# An antibody Fv modelled against a ribonuclease P protein

Target, the ribonuclease P protein component from Acidobacteriota: MRHTLRPHERVRRRPEFLQAYEQGRKHHARFMTMFARECSLPAARLGVSATRKFGPAVVRNRAKRRARELFRHHKPMPGVDLVIIPRRGFDTVAFQELVTDFLSALRRLRVRVVANEGMAT

Starting Fv: VH: EVQLQQSGAELVKPGASVKLSCKASGYIIEYYATHWVKQRPGQGLEWIGLILLLLDMSYYNEKFKTRATLTVDKSSSTAYMQLSSLTSEDSAVYYCARRASETGTAHLDVWGTGTTVTVSS VL: QIVLTQSPALMAASPGEKVTITCSVSSSISTNFLHWYQQKSETSPKPWIYGASNLASGVPIRFSGSGSGTSYSLTISSLEAEDAATYYCQQSQQLPATFGGGTKLEIK

Folding the sequences together gives this model.
């Protein structure tokens, strides 16, 4: 059975998304805008902000699933809140292109990735 | 060059509304929070609120929440603040300011020229 | 909300003197989120020091910032006439953003 993100690995509330913007570093990548905020939590967390301007619910849900997959395979070290805002093409482009874009964004934001990324359970 | 140009001085009567403009140049306004700050003559700085289109969010100081409305027109790169039910206490200079995004500090790195609002009968 | 208290509210000093302005914060914050702005009469505030100790672009090296937790300061090592202004501290760690009441610095 495929694993989903656990509740403690998610940024869920709108004030937390704003906090990640206000206190984090930002990078505009090809298919996503990314914020990274350092925090004291014992886990890395992912928030995905796909508004109605991005597309209908089916499109937004697809983007959220792809963002969670990126995060599972290339999980940041604990102590960061990561927010992804999908841009045009995020929901449709080949997944490997998203991986390249995601990893490049992490490097520009100085976010370290766990050495055994995505291999667990 | 990054700049914020604000609209000219306003002379208004008590009970009226005013809509102040703040035109951004040299950057994409959607990606930066725009803050608004009030300064009465001879007084300090009072934070009004912010708007960030990237997350489709606004946040207001409770003191202004019922009378102030923040908007952004992406196509004209212009932020607006509407303030209603004006009293003499609203006579002030109003600044817009851009929140820094690249440093992870959230300071206000670019300030507008200011708009003086005078409320008199 | 986080309250910032500046001291002194008003001061005067002679050219060449060392000047220190303080900002007390009602609860501990990270140094990344304490900032200083300079405002001269009838002009917009200017970013001056950000993240407690980083000088904004164009700020003379005679200015410095320090502090941590609940206590921060701005220091001018040798006062010059153009330094006459009002200085505000600001915190950006928690919304609503808040400013100190200001320190008006005058030249004797």
């Amino acid at each position: 059975m495929r694993h989903t993100l656990r509740p403690h690995e998610r940024v869920r509330r709108r004030p937390e998304f704003l906090q990640a913007y206000e206190q984090g570093r930002k990078h505009h990548a090809r298919f996503m805008t990314m914020f990274a905020r350092e925090c004291s939590l014992p886990a890395a967390r992912l928030g995905v902000s796909a508004t109605r301007k991005f597309g209908p619910a089916v499109v937004r849900n697809r983007a959220k699933r792809r963002a969670r997959e990126l995060f599972r395979h290339h999980k940041p070290m604990p102590g960061v809140d990561l927010v992804i805002i999908p841009r045009r093409g995020f929901d449709t482009v080949a997944f490997q292109e998203l991986v390249t874009d995601f990893l490049s964004a992490l490097r520009r934001l100085r976010v370290r990735v766990v050495a055994n990324e995505g291999m667990a359970t | 060059e990054v700049q914020l140009q604000q609209s000219g001085a306003e002379l208004v009567k008590p009970g009226a509304s005013v809509k102040l403009s703040c035109k951004a140049s040299g950057y994409i306004i959607e990606y930066y929070a725009t803050h608004w700050v009030k300064q009465r003559p001879g007084q300090g700085l009072e934070w009004i609120g912010l708007i960030l289109l990237l997350l489709d969010m606004s946040y207001y100081n409770e003191k202004f929440k019922t009378r102030a409305t923040l908007t952004v027109d992406k196509s004209s790169s212009t932020a607006y603040m509407q303030l209603s039910s004006l009293t003499s206490e609203d006579s002030a200079v109003y600044y817009c300011a851009r929140r820094a995004s690249e440093t992870g500090t959230a300071h206000l790195d670019v300030w507008g020229t200011g708009t003086t609002v005078t409320v008199s009968s | 909300q986080i309250v910032l208290t500046q001291s002194p509210a008003l001061m005067a000093a002679s050219p060449g003197e060392k000047v220190t302005i303080t900002c007390s914060v009602s609860s501990s914050i990270s140094t990344n989120f304490l900032h200083w702005y300079q405002q001269k009469s009838e002009t917009s505030p200017k970013p001056w020091i950000y993240g407690a100790s980083n000088l904004a672009s164009g700020v003379p090296i005679r200015f410095s910032g320090s502090g941590s937790g609940t206590s921060y300061s701005l220091t001018i090592s040798s006062l010059e006439a153009e330094d006459a202004a009002t200085y505000y501290c600001q915190q950006s760690q928690q919304l609503p953003a808040t400013f100190g009441g200001g320190t008006k610095l005058e030249i004797k």

The site combined a helical stretch from Arg14 to Gln23, strand residues including Lys26, His28, Phe35 and Ile85, and nearby loops. Antibody residues carry the prefix H: (heavy) or L: (light) and are numbered sequentially along each chain; target residues have no prefix. All structures and binding effects described here were computed, not measured. Each design was built from and compared with the best so far, called the incumbent.

## Contacts with Tyr21, Glu22 and Gln23

Design 1 combined H:Ala33 to Ser, L:Phe33 to Tyr and L:Gln93 to Glu, and was predicted to leave binding about unchanged. The serine, in CDR-H1, kept its contacts with Tyr21 and added a hydrogen bond to Glu22, while both light-chain positions met Gln23 as before. The extra bonding brought no evident benefit, and the starting Fv remained the incumbent.

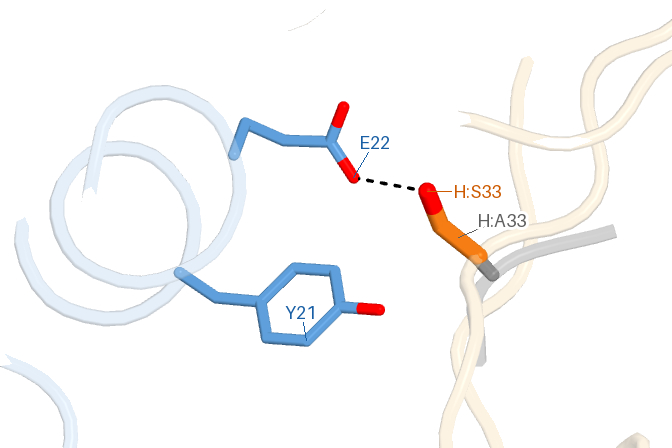
H:Ala33 to Ser beside Tyr21 and Glu22, with the old side chain gray, the new one orange and target residues blue. Each close-up shows one of several predicted models, with close polar atoms joined by dashes; some don't hold up in repeat predictions, and the text doesn't count them.

## The CDR-H2 loop

Design 2, with H:Leu50 to Phe, H:Leu52 to Gln and H:Asp56 to Asn, was far inferior by the score. H:Leu50 had grazed Leu18 and Glu22, H:Leu52 had rested against Tyr21, and H:Asp56 had made a backbone hydrogen bond to Arg14. The variant could not be placed reliably, so its contacts offered no explanation.

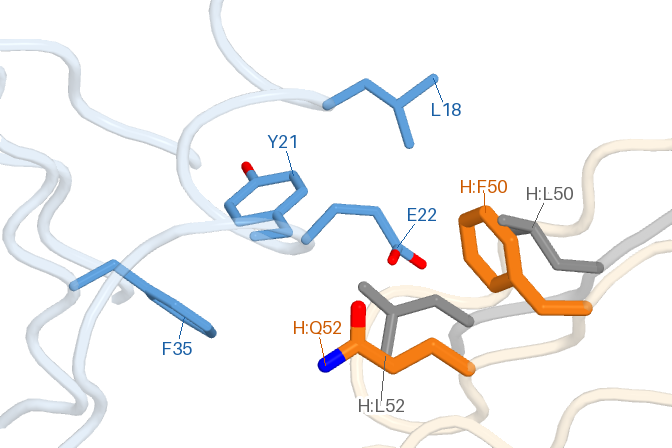
H:Leu50 to Phe and H:Leu52 to Gln, with Leu18, Tyr21, Glu22 and Phe35.

In design 3, H:Leu55 to Arg and H:Tyr59 to Phe gave a large predicted loss. H:Leu55 had nestled against Phe17, Phe35 and Ile85, whereas H:Tyr59 only brushed Leu18. No trustworthy pose emerged, but a charged side chain would plausibly suit that hydrophobic patch poorly.

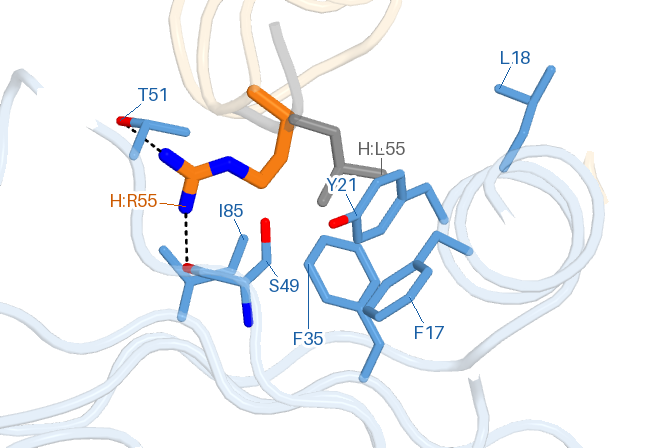
H:Leu55 to Arg, with Phe17, Phe35 and Ile85 among the target residues.

Design 4 paired H:Asp56 to Arg with H:Tyr59 to Arg and was predicted to impair binding severely. Its pose was again uncertain. Added positive charge near Arg14, on an already basic target, may have been repulsive.

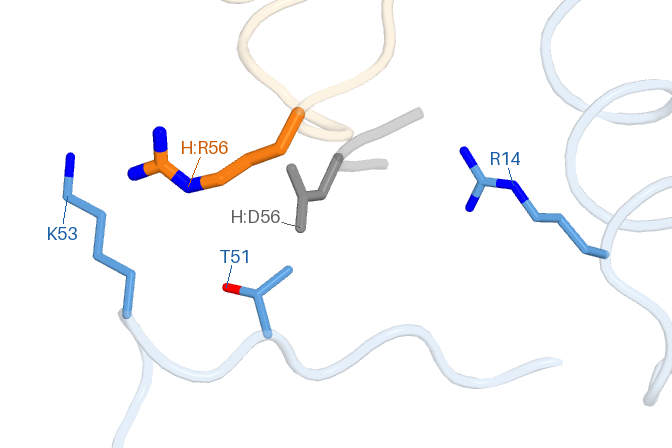
H:Asp56 to Arg, with Arg14, Thr51 and Lys53.

## CDR-H3 and the surroundings of Glu22

For design 5, H:Ala33 to Ser and H:Arg99 to Thr were predicted to strengthen binding greatly. H:Arg99, in CDR-H3, had formed a salt bridge with Glu22 and hydrogen bonds to the backbone of Tyr21 and Glu22. In its place, H:Thr99, H:Ser33 and H:His35 all hydrogen-bonded to Glu22. Small polar groups may have accommodated the carboxylate better than one bulky arginine. The serine had also appeared in the neutral design 1, hinting at a role for threonine, but neither was tested alone. This design became the incumbent.

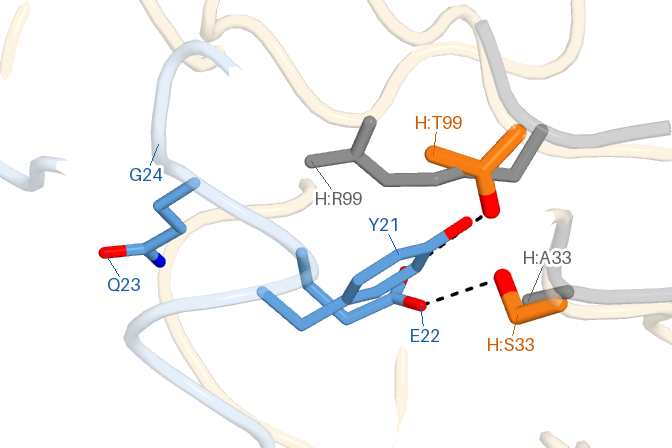
H:Arg99 to Thr and H:Ala33 to Ser, with Tyr21, Glu22, Gln23 and Gly24.

H:Thr99 to Ser and L:Leu95 to Ile, in design 6, were together predicted to be harmful. Serine still bonded to Glu22, and isoleucine skimmed Leu18 as leucine had. However, the bonds from H:Ser33 to Tyr21 and from H:His35 to Glu22 disappeared, as did the contact of H:Leu54 with Phe35. Threonine's methyl group may have helped to position its neighbours.

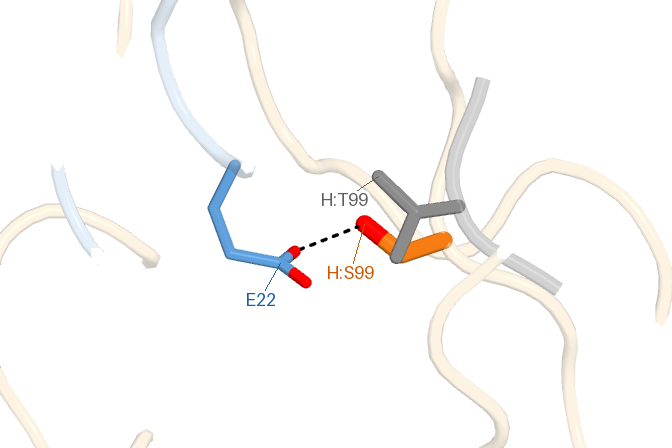
H:Thr99 to Ser beside Glu22.

Design 7 introduced H:Tyr32 to His, H:Ser101 to Asn and L:Ala97 to Lys, for a predicted gain. Serine had lain loosely near Gly24, Arg25 and Lys26; asparagine hydrogen-bonded to Tyr21 and lay against both Tyr21 and Lys26. The lysine, in CDR-L3, formed a salt bridge with Glu22 where alanine had made no lasting contact, although H:His35 lost its bond there. H:His32 stayed peripheral. Either new interaction could have contributed, and all three substitutions were carried forward in the new incumbent.

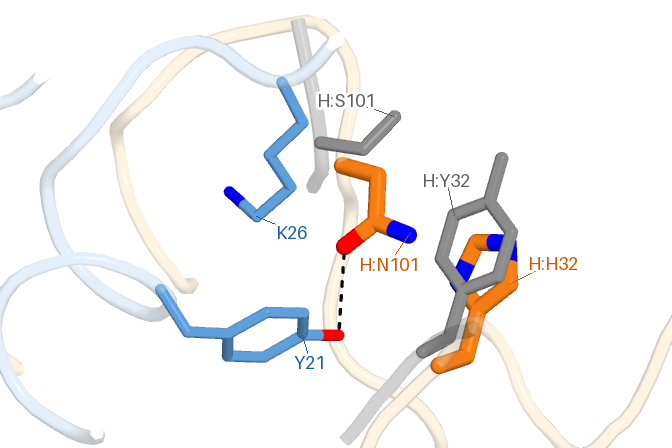
H:Ser101 to Asn and H:Tyr32 to His, with Tyr21 and Lys26.

In design 8, H:Thr105 to Ser and L:Gln93 to Asn were predicted to be harmless, without displacing the incumbent. Neither residue at H:105 engaged the target steadily. L:93 kept its backbone hydrogen bond to Gln23, which probably explained its tolerance of asparagine here and glutamate earlier.

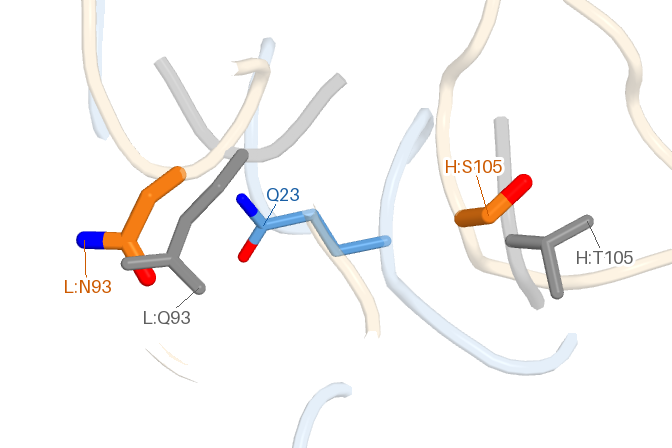
L:Gln93 to Asn and H:Thr105 to Ser, with Gln23.

## The hydrophobic face around Leu18 and Phe35

Design 9, carrying H:Leu52 to Ile and H:Leu55 to Ile, was predicted to weaken binding. H:Ile52 added Leu18 to its Tyr21 contact, but H:Ile55 gave up Phe17 and Phe35, meeting Tyr21 and Ile85 instead. H:Leu54 also left Phe35, and H:Ser33 left Tyr21. Hydrophobicity alone seemed insufficient: branching nearer the backbone may have spoiled the fit.

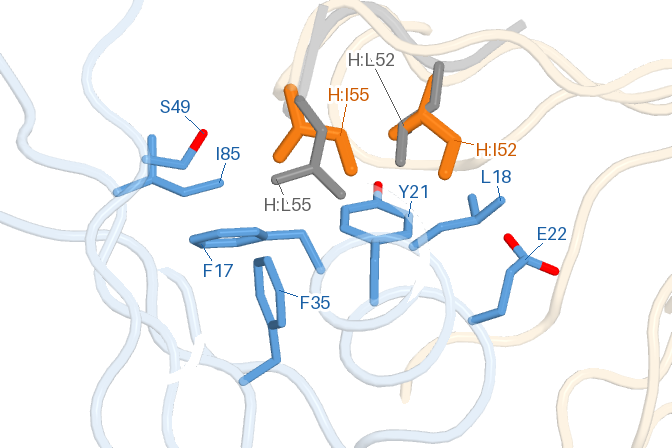
H:Leu55 to Ile and H:Leu52 to Ile, with Phe17, Leu18, Tyr21, Phe35 and Ile85.

With H:Leu52 to Thr and L:Leu95 to Arg, design 10 was inferior by the score. Both positions kept their partners, threonine adding a hydrogen bond to Tyr21 and arginine, still against Leu18, a salt bridge to Glu22. Meanwhile H:Leu50 lost Leu18, H:Leu55 lost Ile85, and H:Tyr31 lost its backbone bond to Tyr21. The polar additions apparently did not repay the disturbed packing.

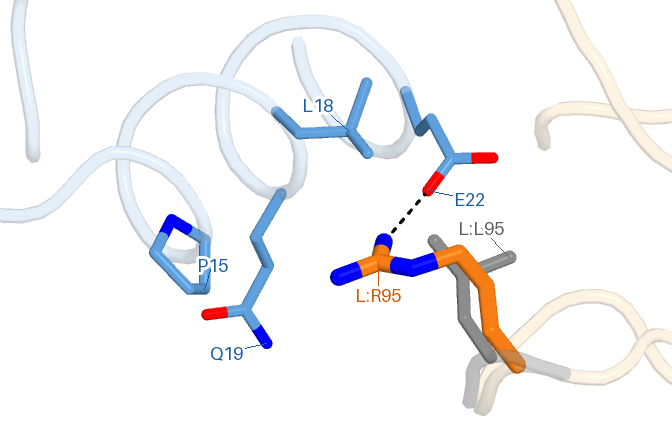
L:Leu95 to Arg, with Pro15, Leu18, Gln19 and Glu22.

## Tyr21 and the adjoining strands

Design 11 combined H:Leu50 to Pro, H:Asn101 to His and H:Ala106 to Leu, and was predicted to impair binding greatly. Proline retained little of leucine's contact with Leu18. Histidine stayed against Tyr21 and Lys26 but lacked asparagine's hydrogen bond, while H:Leu106 reached Gln23 as well as Glu22. H:Ser33 lost Tyr21 and H:Leu54 lost Phe35, suggesting a shift across the interface.

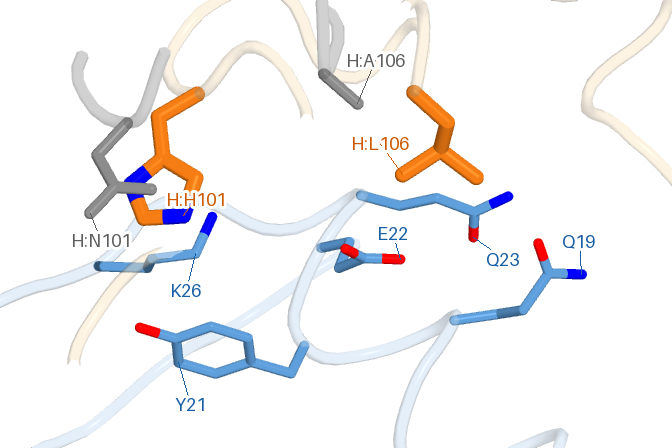
H:Asn101 to His and H:Ala106 to Leu, with Tyr21, Glu22, Gln23 and Lys26.

A combination of H:Asn101 to Gln, L:Ser92 to Thr and L:Lys97 to Arg made design 12 far inferior by the score. The longer amide bonded to His28 and abandoned Tyr21. L:Thr92 gained a backbone bond to Gln23, and L:Arg97 kept the Glu22 salt bridge while bonding to Gln19. These additions may not have offset the renewed loss of H:Ser33 from Tyr21 and H:Leu54 from Phe35.

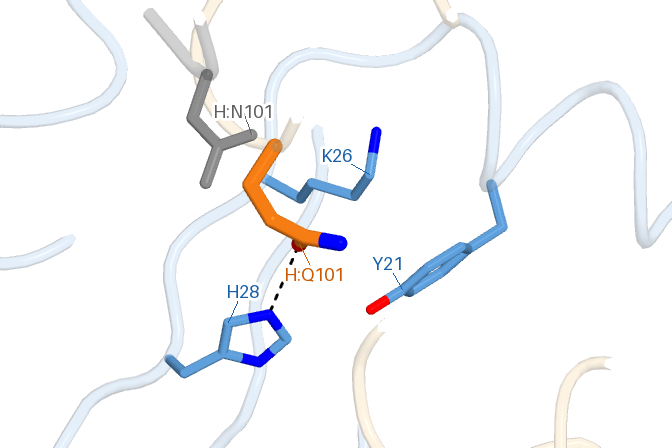
H:Asn101 to Gln, with Tyr21, Lys26 and His28.

In design 13, H:Tyr31 to Gly, H:Leu54 to Phe and L:Ser92 to Gly produced a large predicted loss. H:Gly31 preserved the backbone bond to Tyr21 but had no ring to meet His28, and L:Gly92 gained a backbone bond to Gln23. Phenylalanine kept Phe35 and Ile85 and also reached Tyr21, against which H:Ser33 and H:Asn101 no longer rested. Crowding or greater loop flexibility could have been responsible.

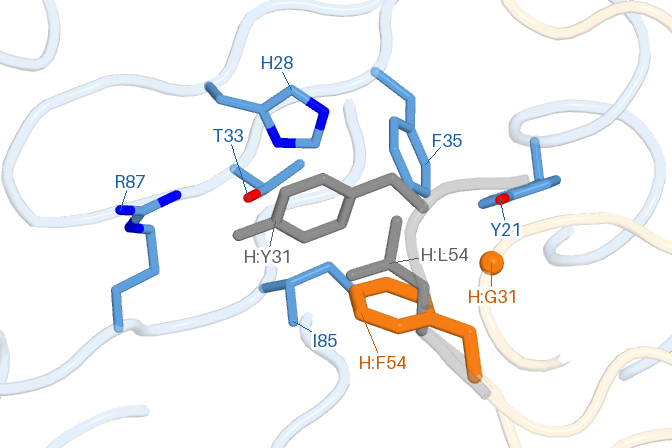
H:Leu54 to Phe and H:Tyr31 to Gly, with Tyr21, His28, Phe35 and Ile85.

Design 14, with H:His35 to Asn, H:Leu54 to Tyr and H:Asp56 to Gln, was predicted to weaken binding. H:Asn35 lost histidine's marginal contact with Glu22, and H:Gln56 kept the backbone bond to Arg14 without aspartate's complementary charge. Like phenylalanine, H:Tyr54 extended to Tyr21 while H:Ser33 withdrew from it, consistent with a ring being too large here. H:Tyr31 also lost His28.

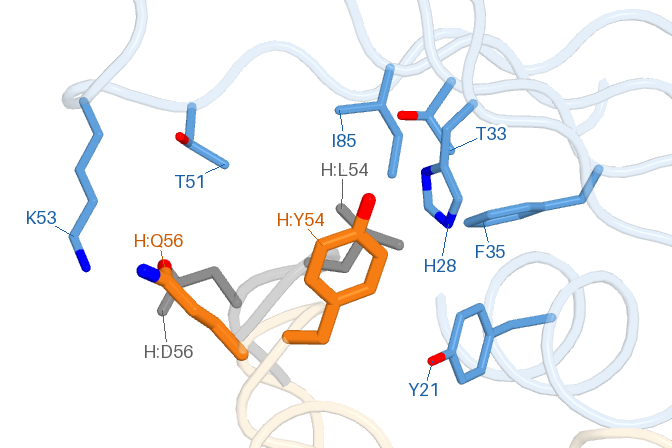
H:Leu54 to Tyr and H:Asp56 to Gln, with Tyr21, Phe35, Lys53 and Ile85.

H:Asn101 to His and L:Thr31 to Ser, in design 15, were predicted to be very harmful. Histidine bonded to His28 and, backbone to backbone, to Lys26, but left Tyr21. Once more H:Ser33 lost Tyr21 and H:Leu54 lost Phe35. Since L:31 made no steady contact in either form, histidine was the likelier cause.

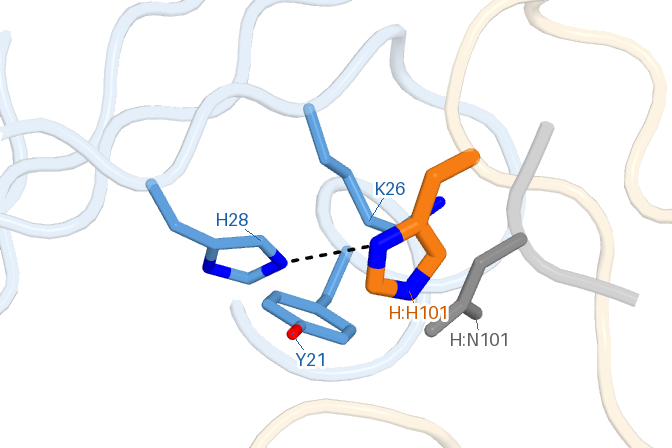
H:Asn101 to His, with Tyr21, Lys26 and His28.

## The complete interface

Design 7 was the best overall, differing from the start by H:Tyr32 to His, H:Ala33 to Ser, H:Arg99 to Thr, H:Ser101 to Asn and L:Ala97 to Lys. It was predicted to improve binding greatly over the starting Fv, with moderate confidence in the modelled interface.

Final Fv: VH: EVQLQQSGAELVKPGASVKLSCKASGYIIEYHSTHWVKQRPGQGLEWIGLILLLLDMSYYNEKFKTRATLTVDKSSSTAYMQLSSLTSEDSAVYYCARTANETGTAHLDVWGTGTTVTVSS VL: QIVLTQSPALMAASPGEKVTITCSVSSSISTNFLHWYQQKSETSPKPWIYGASNLASGVPIRFSGSGSGTSYSLTISSLEAEDAATYYCQQSQQLPKTFGGGTKLEIK

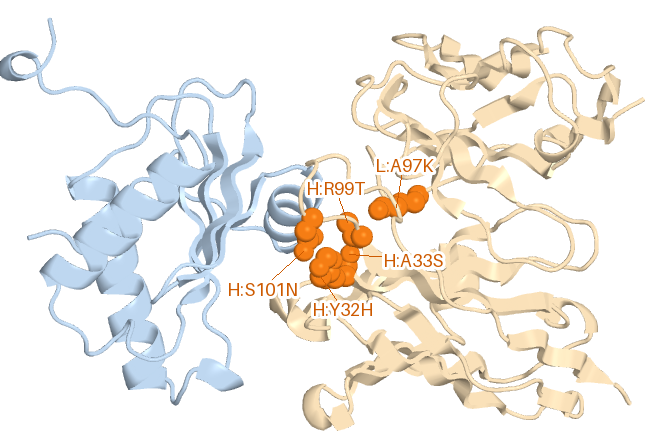
The final complex, with the target pale blue, the binder pale orange and side chains that differ from the start as orange spheres.

The predictions favored a close fit around Tyr21, provided by H:Tyr31, a small H:Ser33, H:Leu52 and the short amide of H:Asn101. Near Glu22 they favored threonine at H:99, although it had no steady contact in the final model, and lysine at L:97 as the counter-charge. The patch of Phe17, Phe35 and Ile85 was best served by leucines at H:54 and H:55, and Leu18 by H:Leu50, H:Met57 and L:Leu95. Aspartate suited H:56 beside Arg14, while L:93 tolerated several polar side chains.

Because substitutions came in groups, these preferences remain inferences. The predictions argued against arginine in CDR-H2, rings at H:54, β-branched replacements at H:52 and H:55, and residues larger than asparagine at H:101. New hydrogen bonds did not rescue designs that loosened the hold on Tyr21 or the hydrophobic patch.